Client: The target is a DUF1844 domain-containing protein from Deinococcus, possibly one domain of a longer chain. Its sequence is: MPNADFVGLVQSLLSTAEGAMGEFSPVHHRVQNDGLARDRAKKTVESSLRLLIMLQEKTRGNLDFTESDILSSAIQVVRDYHHQFEA
The binder is a nanobody, and its starting sequence is: EVQLVESGGGLVQTGDSLRLSCAASGSDFSKYVAAWFRQAPGKQRELVARVSRLGFTDYADFAKVRFTISRDTAKQTVYLQMSSLRPEDTAVYYCAVSRAGTGYWGQGTQVTVSS

A model of the two together, with the target as the first chain:
């Protein structure tokens, strides 16, 4: 049984990155209309990724299967976003 | 690329329920955030609900109680279950998907709620 607070934290970090990328988040908006806005979006995505990876390291060995799957999947999604700024 | 086809719209009465469906084809639907939007005459298009790649849902305030978004990744389909419909819900409802800022939209399905 996944811990709801843990899942909520992962969801919040993912949602922040989604908002920066303009992925229909009601709490965030797309910021791709100027260079400063793009730089802020990149930094937001990077921050979410760093926090998710820190969370993975600090919880090593202490997650159930569902918690681990959610976290690793969120990391993969945010990595995909980060790679879009590398292009 | 993704092609989206909405269905399930129509003319209904106040208090009725409807389920809208959005069938996706082309690319792996599971890699996209999916959403429903609506646009009433003379109003801006507005978000109704979204569902993330991992299944997390978010709703506009007007939709939180009466509407439910869901997705079936195996069927490449996203749904919007609408209940307790009101004349204010009259709009064209659009399905949309997005990945990394690249988005695709359906043609829309009309929902009309009479009093």
């Amino acid at each position: 049984m996944p811990n709801a607070d843990f899942v909520g934290l992962v969801q919040s970090l993912l949602s922040t990155a989604e908002g920066a990328m303009g992925e229909f988040s009601p709490v965030h908006h797309r910021v791709q209309n100027d260079g400063l806005a793009r730089d802020r979006a990149k930094k937001t995505v990077e921050s979410s990724l760093r926090l998710l990876i820190m969370l993975q390291e600090k919880t090593r060995g202490n997650l159930d299967f569902t918690e681990s799957d959610i976290l690793s999947s969120a990391i993969q999604v945010v990595r995909d976003y980060h790679h879009q700024f590398e292009a | 690329e993704v092609q989206l086809v909405e269905s399930g719209g129509g003319l209904v009465q106040t208090g009725d329920s409807l389920r809208l469906s959005c069938a996706a084809s082309g690319s792996d639907f599971s890699k996209y955030v999916a959403a429903w939007f609506r646009q009433a005459p003379g109003k801006q298009r507005e978000l109704v609900a979204r569902v993330s790649r991992l299944g997390f849902t978010d709703y506009a305030d007007f939709a939180k109680v009466r509407f439910t978004i869901s997705r079936d990744t195996a069927k490449q389909t996203v749904y919007l279950q609408m209940s307790s419909l009101r004349p204010e819900d009259t709009a064209v409802y659009y399905c949309a998907v997005s990945r990394a800022g690249t988005g695709y939209w359906g043609q829309g399905t009309q929902v009309t709620v009479s009093s």
Where on the target does it sit?

Consultant: Mostly on helices. The site runs along Val7, Gln11, Leu14, Ser15, Glu18 and Met21, crosses a loop at Gly22, Glu23 and Phe24, and takes in Ile70, Ser73, Ala74, Val77, Asp80, Tyr81 and Gln84. So it offers greasy side chains, an exposed aromatic ring and several acids. Both chains are numbered sequentially as shown, not by an antibody scheme.

Client: And what does the starting binder do there?

Consultant: In the model, its CDR2 covers the helices: Phe56 rests against Val7, Gln11 and Leu14, Leu54 against Leu14, Ser73 and Ala74, while Arg50 and Arg53 form salt bridges with Glu18 and Asp80. Around the loop, Val33 touches Glu23, and Ala35, Phe37 and Ala96 surround Phe24. CDR3 adds Ser98, hydrogen-bonded to Glu23, Arg99, paired with Asp80, and Ala100, whose backbone bonds to Glu23.

Client: How far can these answers be trusted?

Consultant: The structures are computed, and so are the outcomes: each one reflects how a structure prediction model scores the interface, with no experiment behind it. Every step makes one edit to the working design, meaning the best so far, and an edit is carried forward only if it is predicted to do better.

Client: Start in CDR3, with S98R. Does it strengthen or weaken the complex with the target?

Consultant: Weakens it, according to the prediction, so Ser98 stays. Serine hydrogen-bonds to the target's Glu23 and touches Phe24. Arginine still lies against both residues, but the hydrogen bond is gone. An opposite charge beside Glu23 sounds attractive; probably the much larger side chain doesn't fit as well where a small one sat.

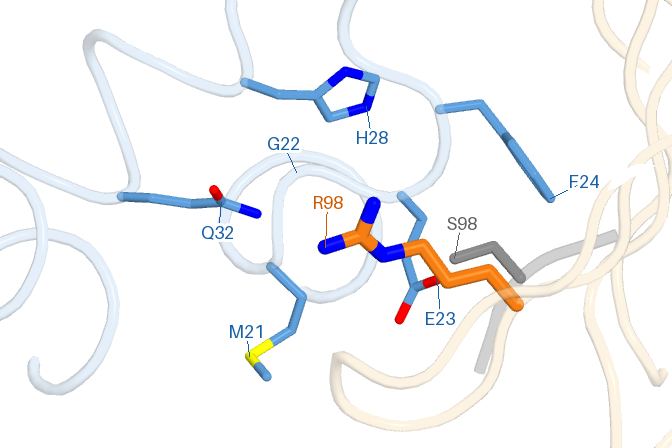
S98R in close-up, with the old side chain in gray, the new one in orange and target residues including Glu23 and Phe24 in blue. Each close-up shows one of several predicted models, with close polar atoms joined by dashes; only those that persist from model to model count as bonds in the text.

Client: Next is CDR2. True or false: F56Y would cost the binder some of its binding to the target.

Consultant: True, binding is predicted to drop, and Phe56 is kept. The phenylalanine lies against Val7, Gln11 and Leu14 of the target. Tyrosine is the same ring with a hydroxyl added, yet the model doesn't place it reliably, so its contacts can't be read. A likely reason is that the polar hydroxyl is unwelcome among mostly greasy neighbors.

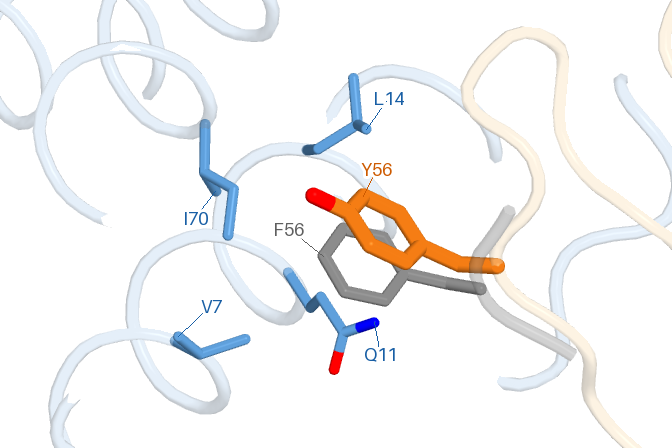
F56Y in close-up, with the target's Val7, Gln11, Leu14 and Ile70.

Client: Also in CDR2, does S52N improve binding to the target?

Consultant: Yes, it is predicted to, and the working design now carries Asn52. Serine at this position only just reaches the target's Glu18. Asparagine, longer and still polar, hydrogen-bonds to Glu18 and rests against it. Phe56 loses its contact with Leu14 in the same model, so the gain isn't free, but the new bond to Glu18 plausibly outweighs that.

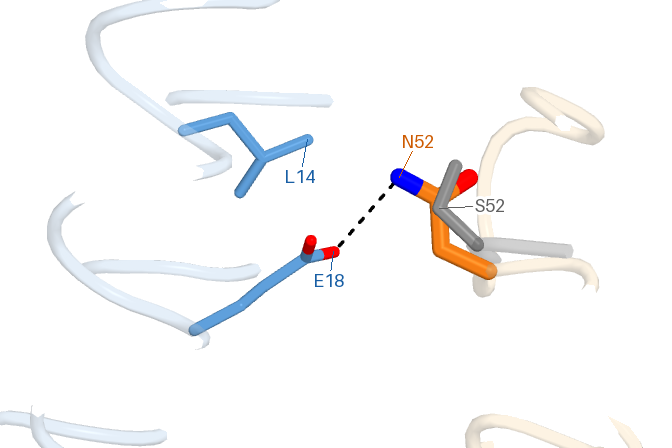
S52N in close-up, with the target's Leu14 and Glu18.

Client: Back to position 98, this time with S98G. Does it strengthen or weaken the complex?

Consultant: Weakens it, and the predicted loss is large. Ser98 remains. Glycine has no side chain to offer, so the hydrogen bond to the target's Glu23 disappears and little contact with Glu23 or Phe24 is left. Nearby, the backbone of the binder's Gly101 also lets go of Glu23. Losing serine's hydroxyl probably matters, though the change at Gly101 may contribute too.

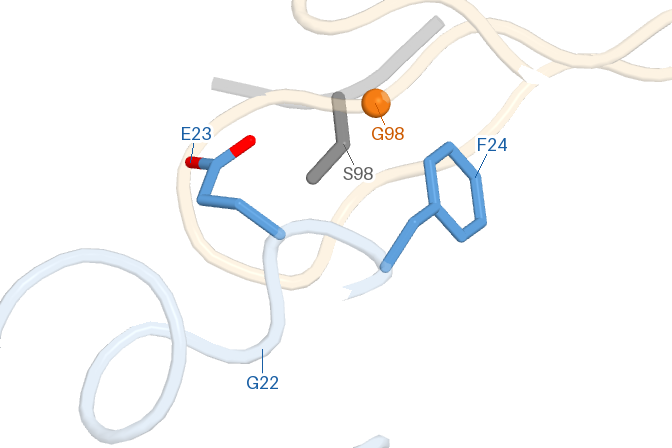
S98G in close-up, with the target's Gly22, Glu23 and Phe24.

Client: True or false: F56L would cost the binder some of its binding to the target.

Consultant: True; the model expects weaker binding, so Phe56 stays again. In the working design the phenylalanine touches the target's Val7 and Gln11. Leucine is just as greasy but smaller and not aromatic, and it keeps only Gln11. The backbone hydrogen bond from Gly101 to Glu23 is lost as well. The likeliest reading is that leucine fills this spot less completely than a ring does.

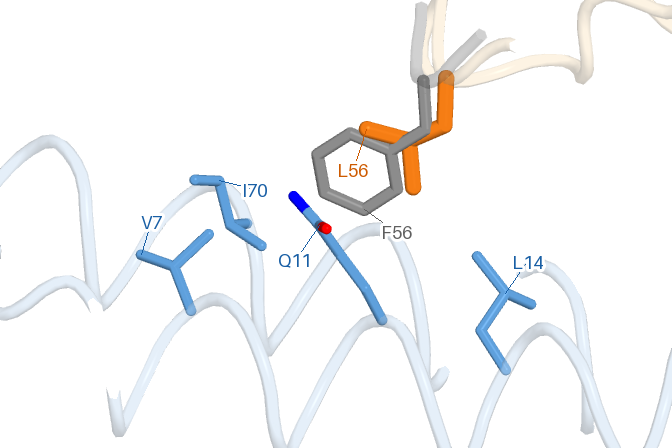
F56L in close-up, with the target's Val7, Gln11, Leu14 and Ile70.

Client: In CDR3, does A100K improve binding to the target?

Consultant: No, it is predicted to make binding worse, and Ala100 is retained. Alanine touches the target's Gln84 while its backbone hydrogen-bonds to Glu23. Lysine reaches Asp80 as well as Gln84, but the backbone now bonds to Gln84 instead of Glu23. A positive charge near Asp80 ought to be welcome, so the lost link to Glu23 may be what costs more.

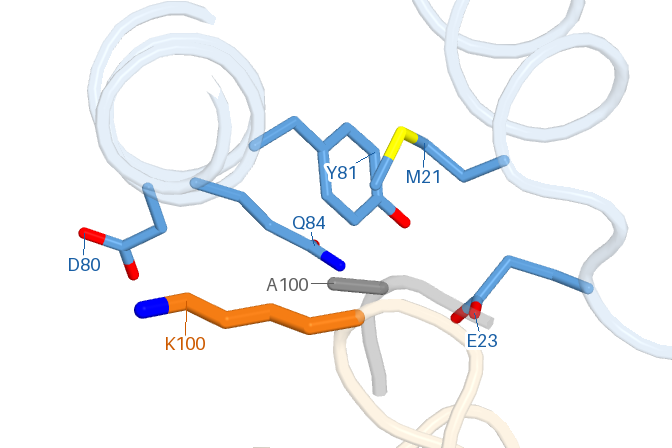
A100K in close-up, with target residues including Glu23, Asp80 and Gln84.

Client: A little further along CDR3 is G103K. Does it strengthen or weaken the complex?

Consultant: Strengthens it, in the prediction, so Lys103 joins Asn52 in the working design. Glycine at 103 has no steady contact with the target. Lysine's side chain hydrogen-bonds to the backbone of Gly22 and lies along Phe24. The simplest inference is that a long side chain with a charged, hydrogen-bonding end reaches a part of the loop that glycine could not.

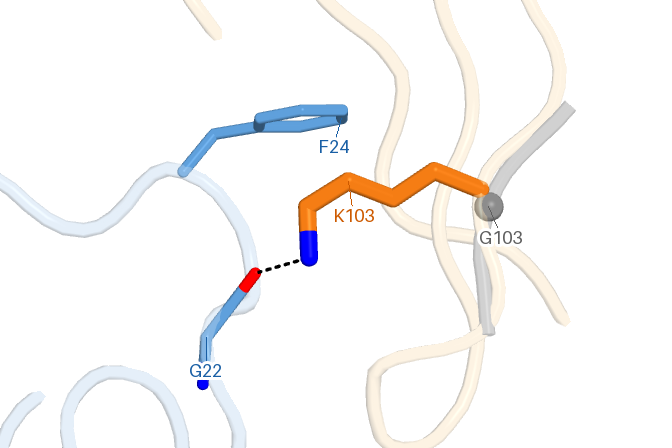
G103K in close-up, with the target's Gly22 and Phe24.

Client: In CDR2, true or false: L54F would cost the binder some of its binding to the target.

Consultant: True, and the predicted cost is large. Leu54 is kept. Leucine sits against the target's Leu14, Ser73 and Ala74, and phenylalanine touches the same three. The damage shows elsewhere: Arg53 loses its salt bridge with Asp80, and the backbone of Gly101 loses its hydrogen bond to the backbone of Met21. Perhaps the bulkier ring shifts the binder enough to disturb those contacts.

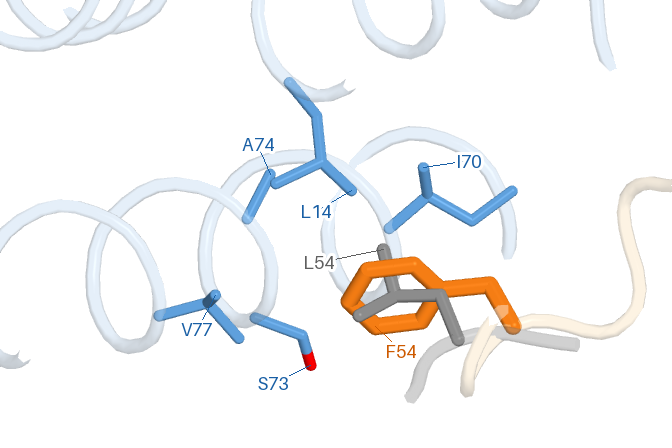
L54F in close-up, with target residues including Leu14, Ser73 and Ala74.

Client: Position 98 again. Does S98K improve binding to the target?

Consultant: No, it is predicted to make binding much worse, and Ser98 stays. Lysine touches the target's Gly22 and Phe24 but gives up serine's contact and hydrogen bond with Glu23. Arg50 also loses its hydrogen bond to the backbone of Glu23, and Gly101 loses its backbone bonds to Met21 and Glu23. Val33 gains a contact with Phe24, which is small compensation. As with arginine, size seems to count for more here than a favorable charge.

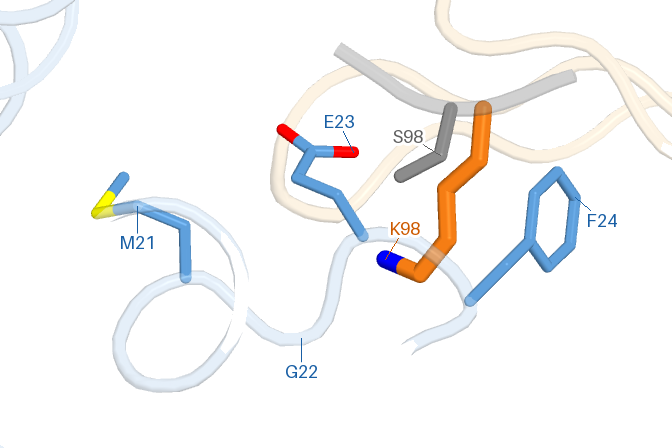
S98K in close-up, with the target's Met21, Gly22, Glu23 and Phe24.

Client: Now the asparagine in CDR2. Does N52K strengthen or weaken the complex?

Consultant: Weakens it, by a wide margin in the prediction, so Asn52 stays. Asparagine hydrogen-bonds to the target's Glu18 and rests against it. Lysine could in principle pair with that acid, but the model gives it no dependable position. Losing the asparagine's bond is a plausible part of the cost; the contacts don't explain why the drop is so large.

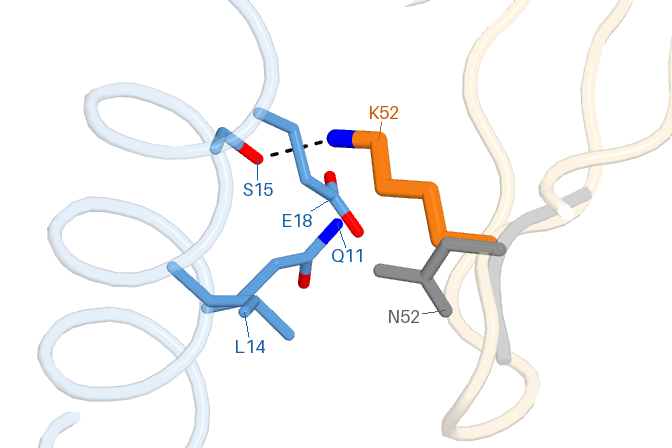
N52K in close-up, with the target's Gln11, Leu14, Ser15 and Glu18.

Client: Next to it in space is another CDR2 residue. True or false: R50K would cost the binder some of its binding to the target.

Consultant: False; binding is predicted to hold about level. With no gain, the working design keeps Arg50. Arginine forms a salt bridge with the target's Glu18, hydrogen-bonds to the backbone of Glu23, and touches Phe24, Ser25 and Pro26. Lysine loses the salt bridge and the contacts with Ser25 and Pro26, but bonds to the backbones of both Glu23 and Phe24. Val33 now touches Phe24, and Asn52 hydrogen-bonds to Gln11. Those gains may offset the losses, since the positive charge is preserved.

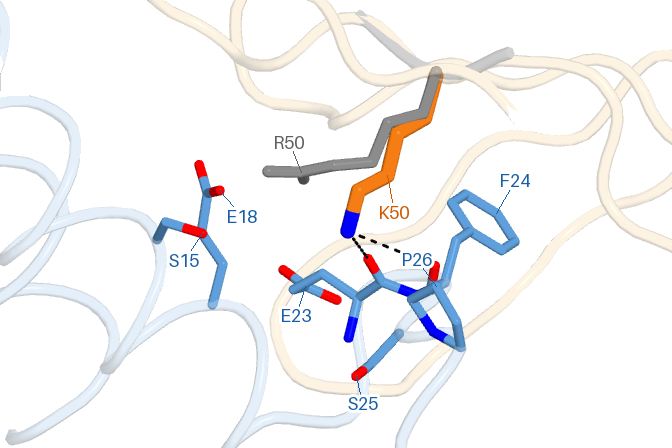
R50K in close-up, with target residues including Glu18, Glu23 and Phe24.

Client: Still in CDR2, does R53Y improve binding to the target?

Consultant: No, it is predicted to make binding much worse, and Arg53 remains. Arginine lies on the target's Val77 and forms a salt bridge with Asp80. Tyrosine keeps Val77 but has no charge to offer the acid. Arg99 of the binder picks up a salt bridge with Asp80, while Leu54 loses its contact with Ser73. The rescue by Arg99 evidently isn't enough in the model, which suggests that a positive charge at 53 itself is valuable.

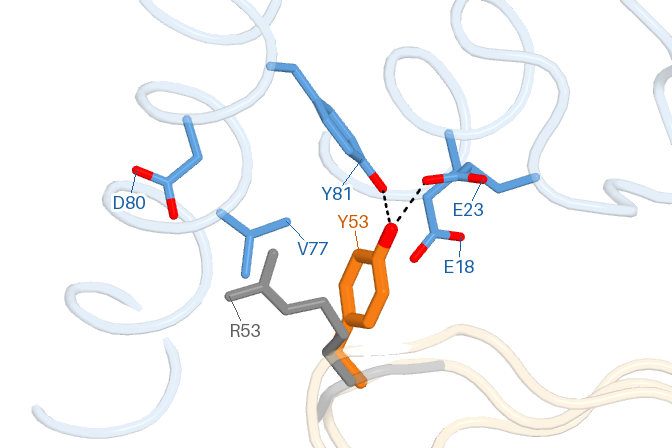
R53Y in close-up, with target residues including Val77, Asp80 and Tyr81.

Client: Return to position 100, with A100F. Does it strengthen or weaken the complex?

Consultant: Strengthens it, by prediction, and Phe100 enters the working design alongside Asn52 and Lys103. Alanine touches only the target's Gln84 with its side chain. Phenylalanine spreads over Met21, Asp80, Tyr81 and Gln84, and the backbone hydrogen bond to Glu23 survives. Phe56 also gains a contact with Ile70. A large aromatic side chain probably helps by covering surface that alanine is too small to reach.

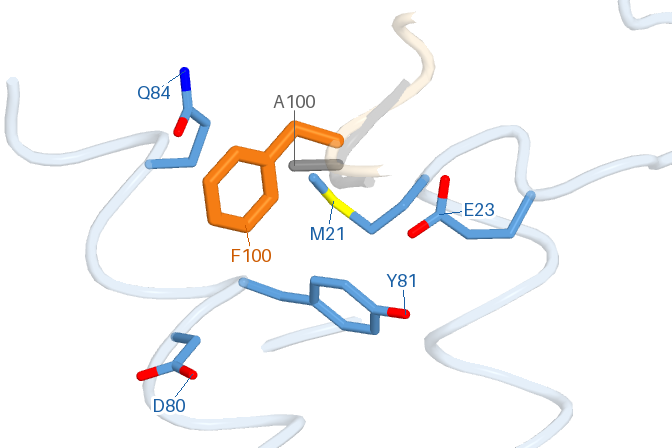
A100F in close-up, with the target's Met21, Glu23, Asp80, Tyr81 and Gln84.

Client: Over in CDR1, true or false: A34V would cost the binder some of its binding to the target.

Consultant: False; binding is predicted to be retained, but not improved, so Ala34 stays. Neither alanine nor valine makes a steady contact with the target. Adding a little greasy bulk to a side chain that doesn't take part would be expected to change little.

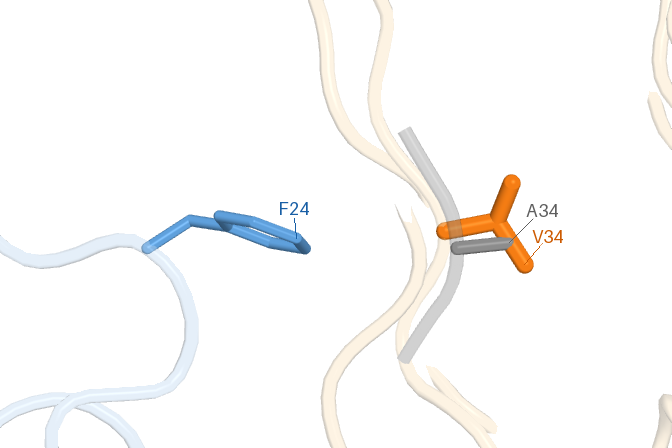
A34V in close-up, with the target's Phe24.

Client: Does D28E, also in CDR1, improve binding to the target?

Consultant: No, it's predicted to be roughly neutral, and Asp28 is left in place. Aspartate and glutamate carry the same negative charge and differ only slightly in length. Neither one touches the target steadily, which fits the flat result.

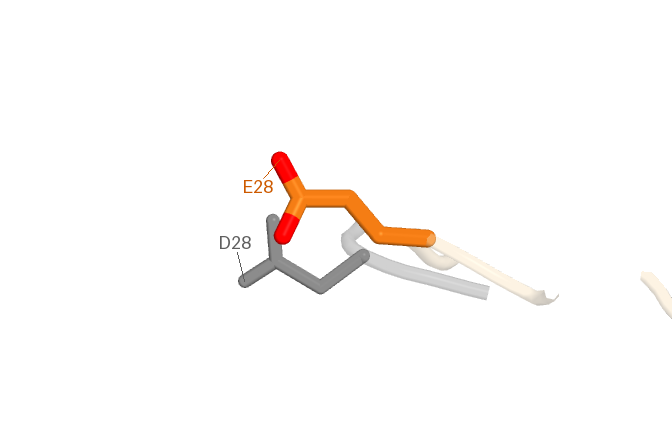
D28E in close-up, with no target residue near enough to be drawn.

Client: In CDR3, does G101T strengthen or weaken the complex?

Consultant: Weakens it, the model predicts, so Gly101 is kept. The glycine's backbone hydrogen-bonds to the backbone of the target's Met21 and also to Glu23. Threonine holds neither. Phe100 loses Asp80 and Tyr81, and Phe56 loses Ile70; a new salt bridge between Arg99 and Asp80 doesn't make up for it. Threonine's added bulk may keep the loop from sitting as close.

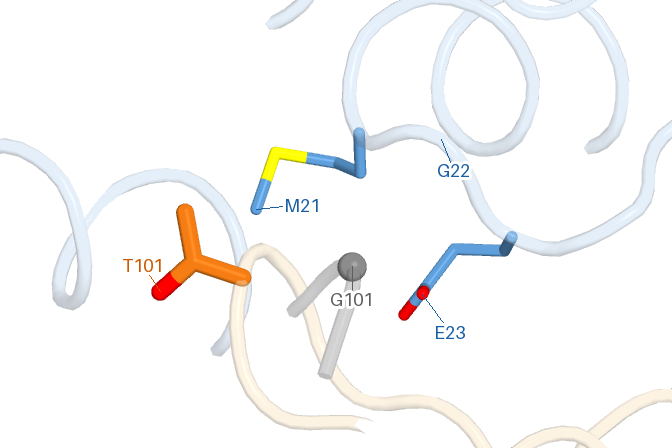
G101T in close-up, with the target's Met21, Gly22 and Glu23.

Client: Back in CDR1, true or false: S30D would cost the binder some of its binding to the target.

Consultant: False; the prediction has binding about unchanged, and Ser30 stays. The edit introduces a negative charge, but neither serine nor aspartate has a steady contact with the target. At this distance from the interface, the charge apparently makes little difference.

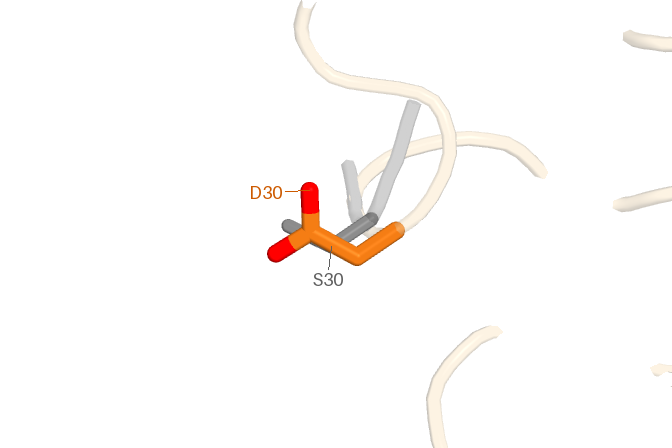
S30D in close-up, with no target residue near enough to be drawn.

Client: And in CDR3, does T102V improve binding to the target?

Consultant: No, it's predicted to be roughly neutral, so Thr102 is retained. Valine is close to threonine in size but lacks its hydroxyl. Neither side chain touches the target steadily, so there is no contact there for the hydroxyl to lose.

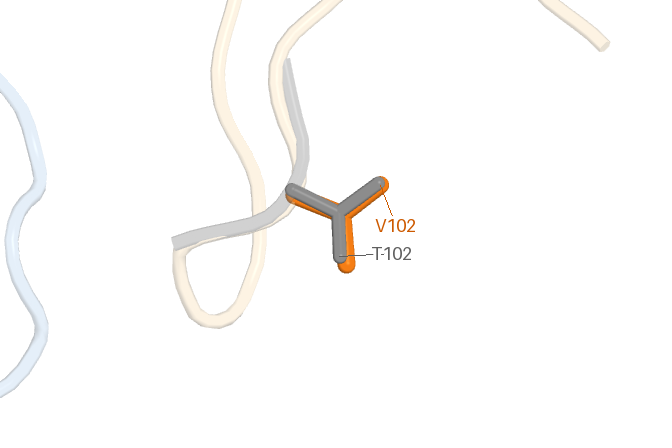
T102V in close-up, with no target residue near enough to be drawn.

Client: Which design is the best overall, then?

Consultant: The one carrying S52N, G103K and A100F, predicted to bind far better than the start. Each of the three was predicted to help when it was added. Its sequence is: EVQLVESGGGLVQTGDSLRLSCAASGSDFSKYVAAWFRQAPGKQRELVARVNRLGFTDYADFAKVRFTISRDTAKQTVYLQMSSLRPEDTAVYYCAVSRFGTKYWGQGTQVTVSS

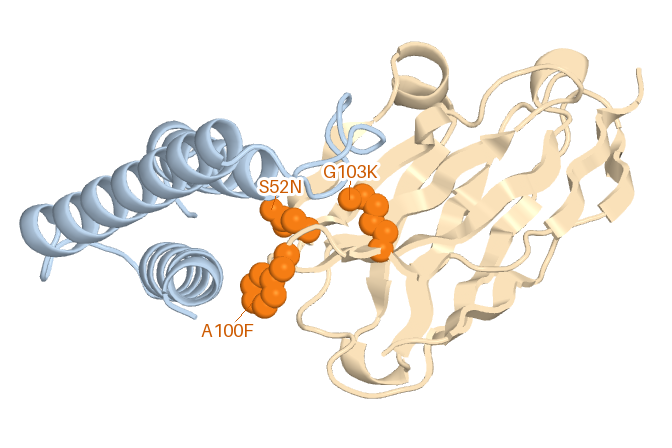
The whole final complex, with the target in pale blue, the binder in pale orange and the side chains that differ from the start as orange spheres.

Client: What does this target want from a binder?

Consultant: The predictions favor matching each part of the site with its own kind of side chain. On the helices, they favor phenylalanine at 56, where an added hydroxyl or a smaller leucine does worse, and leucine at 54, where a larger ring does much worse even though it reaches the same residues.

Client: And for the acids?

Consultant: Not simply more positive charge. Arginine at 53 is favored for Asp80, with tyrosine far behind. At 50, arginine and lysine come out about equal. Beside Glu18, position 52 favors asparagine over serine, and lysine there is strongly disfavored. Serine at 98 suits Glu23: arginine, lysine and glycine all lose its hydrogen bond and all are predicted to be worse.

Client: What about the rest of CDR3?

Consultant: Position 100 favors a broad aromatic side chain over alanine, while lysine, tried before Lys103 was in place, fell below alanine. Glycine at 101 is worth keeping for its two backbone hydrogen bonds, judging by the one replacement tried. Lysine at 103 adds a hold on the loop at Gly22 and Phe24.

Client: What should a designer avoid?

Consultant: Putting bulk where a small residue already fits, adding charge just because an acid is nearby, and judging an edit only by its own contacts, since several losses appear at neighboring residues. Edits at 28, 30, 34 and 102, which don't touch the target, are predicted to change little. All of this remains a set of predictions until someone measures binding.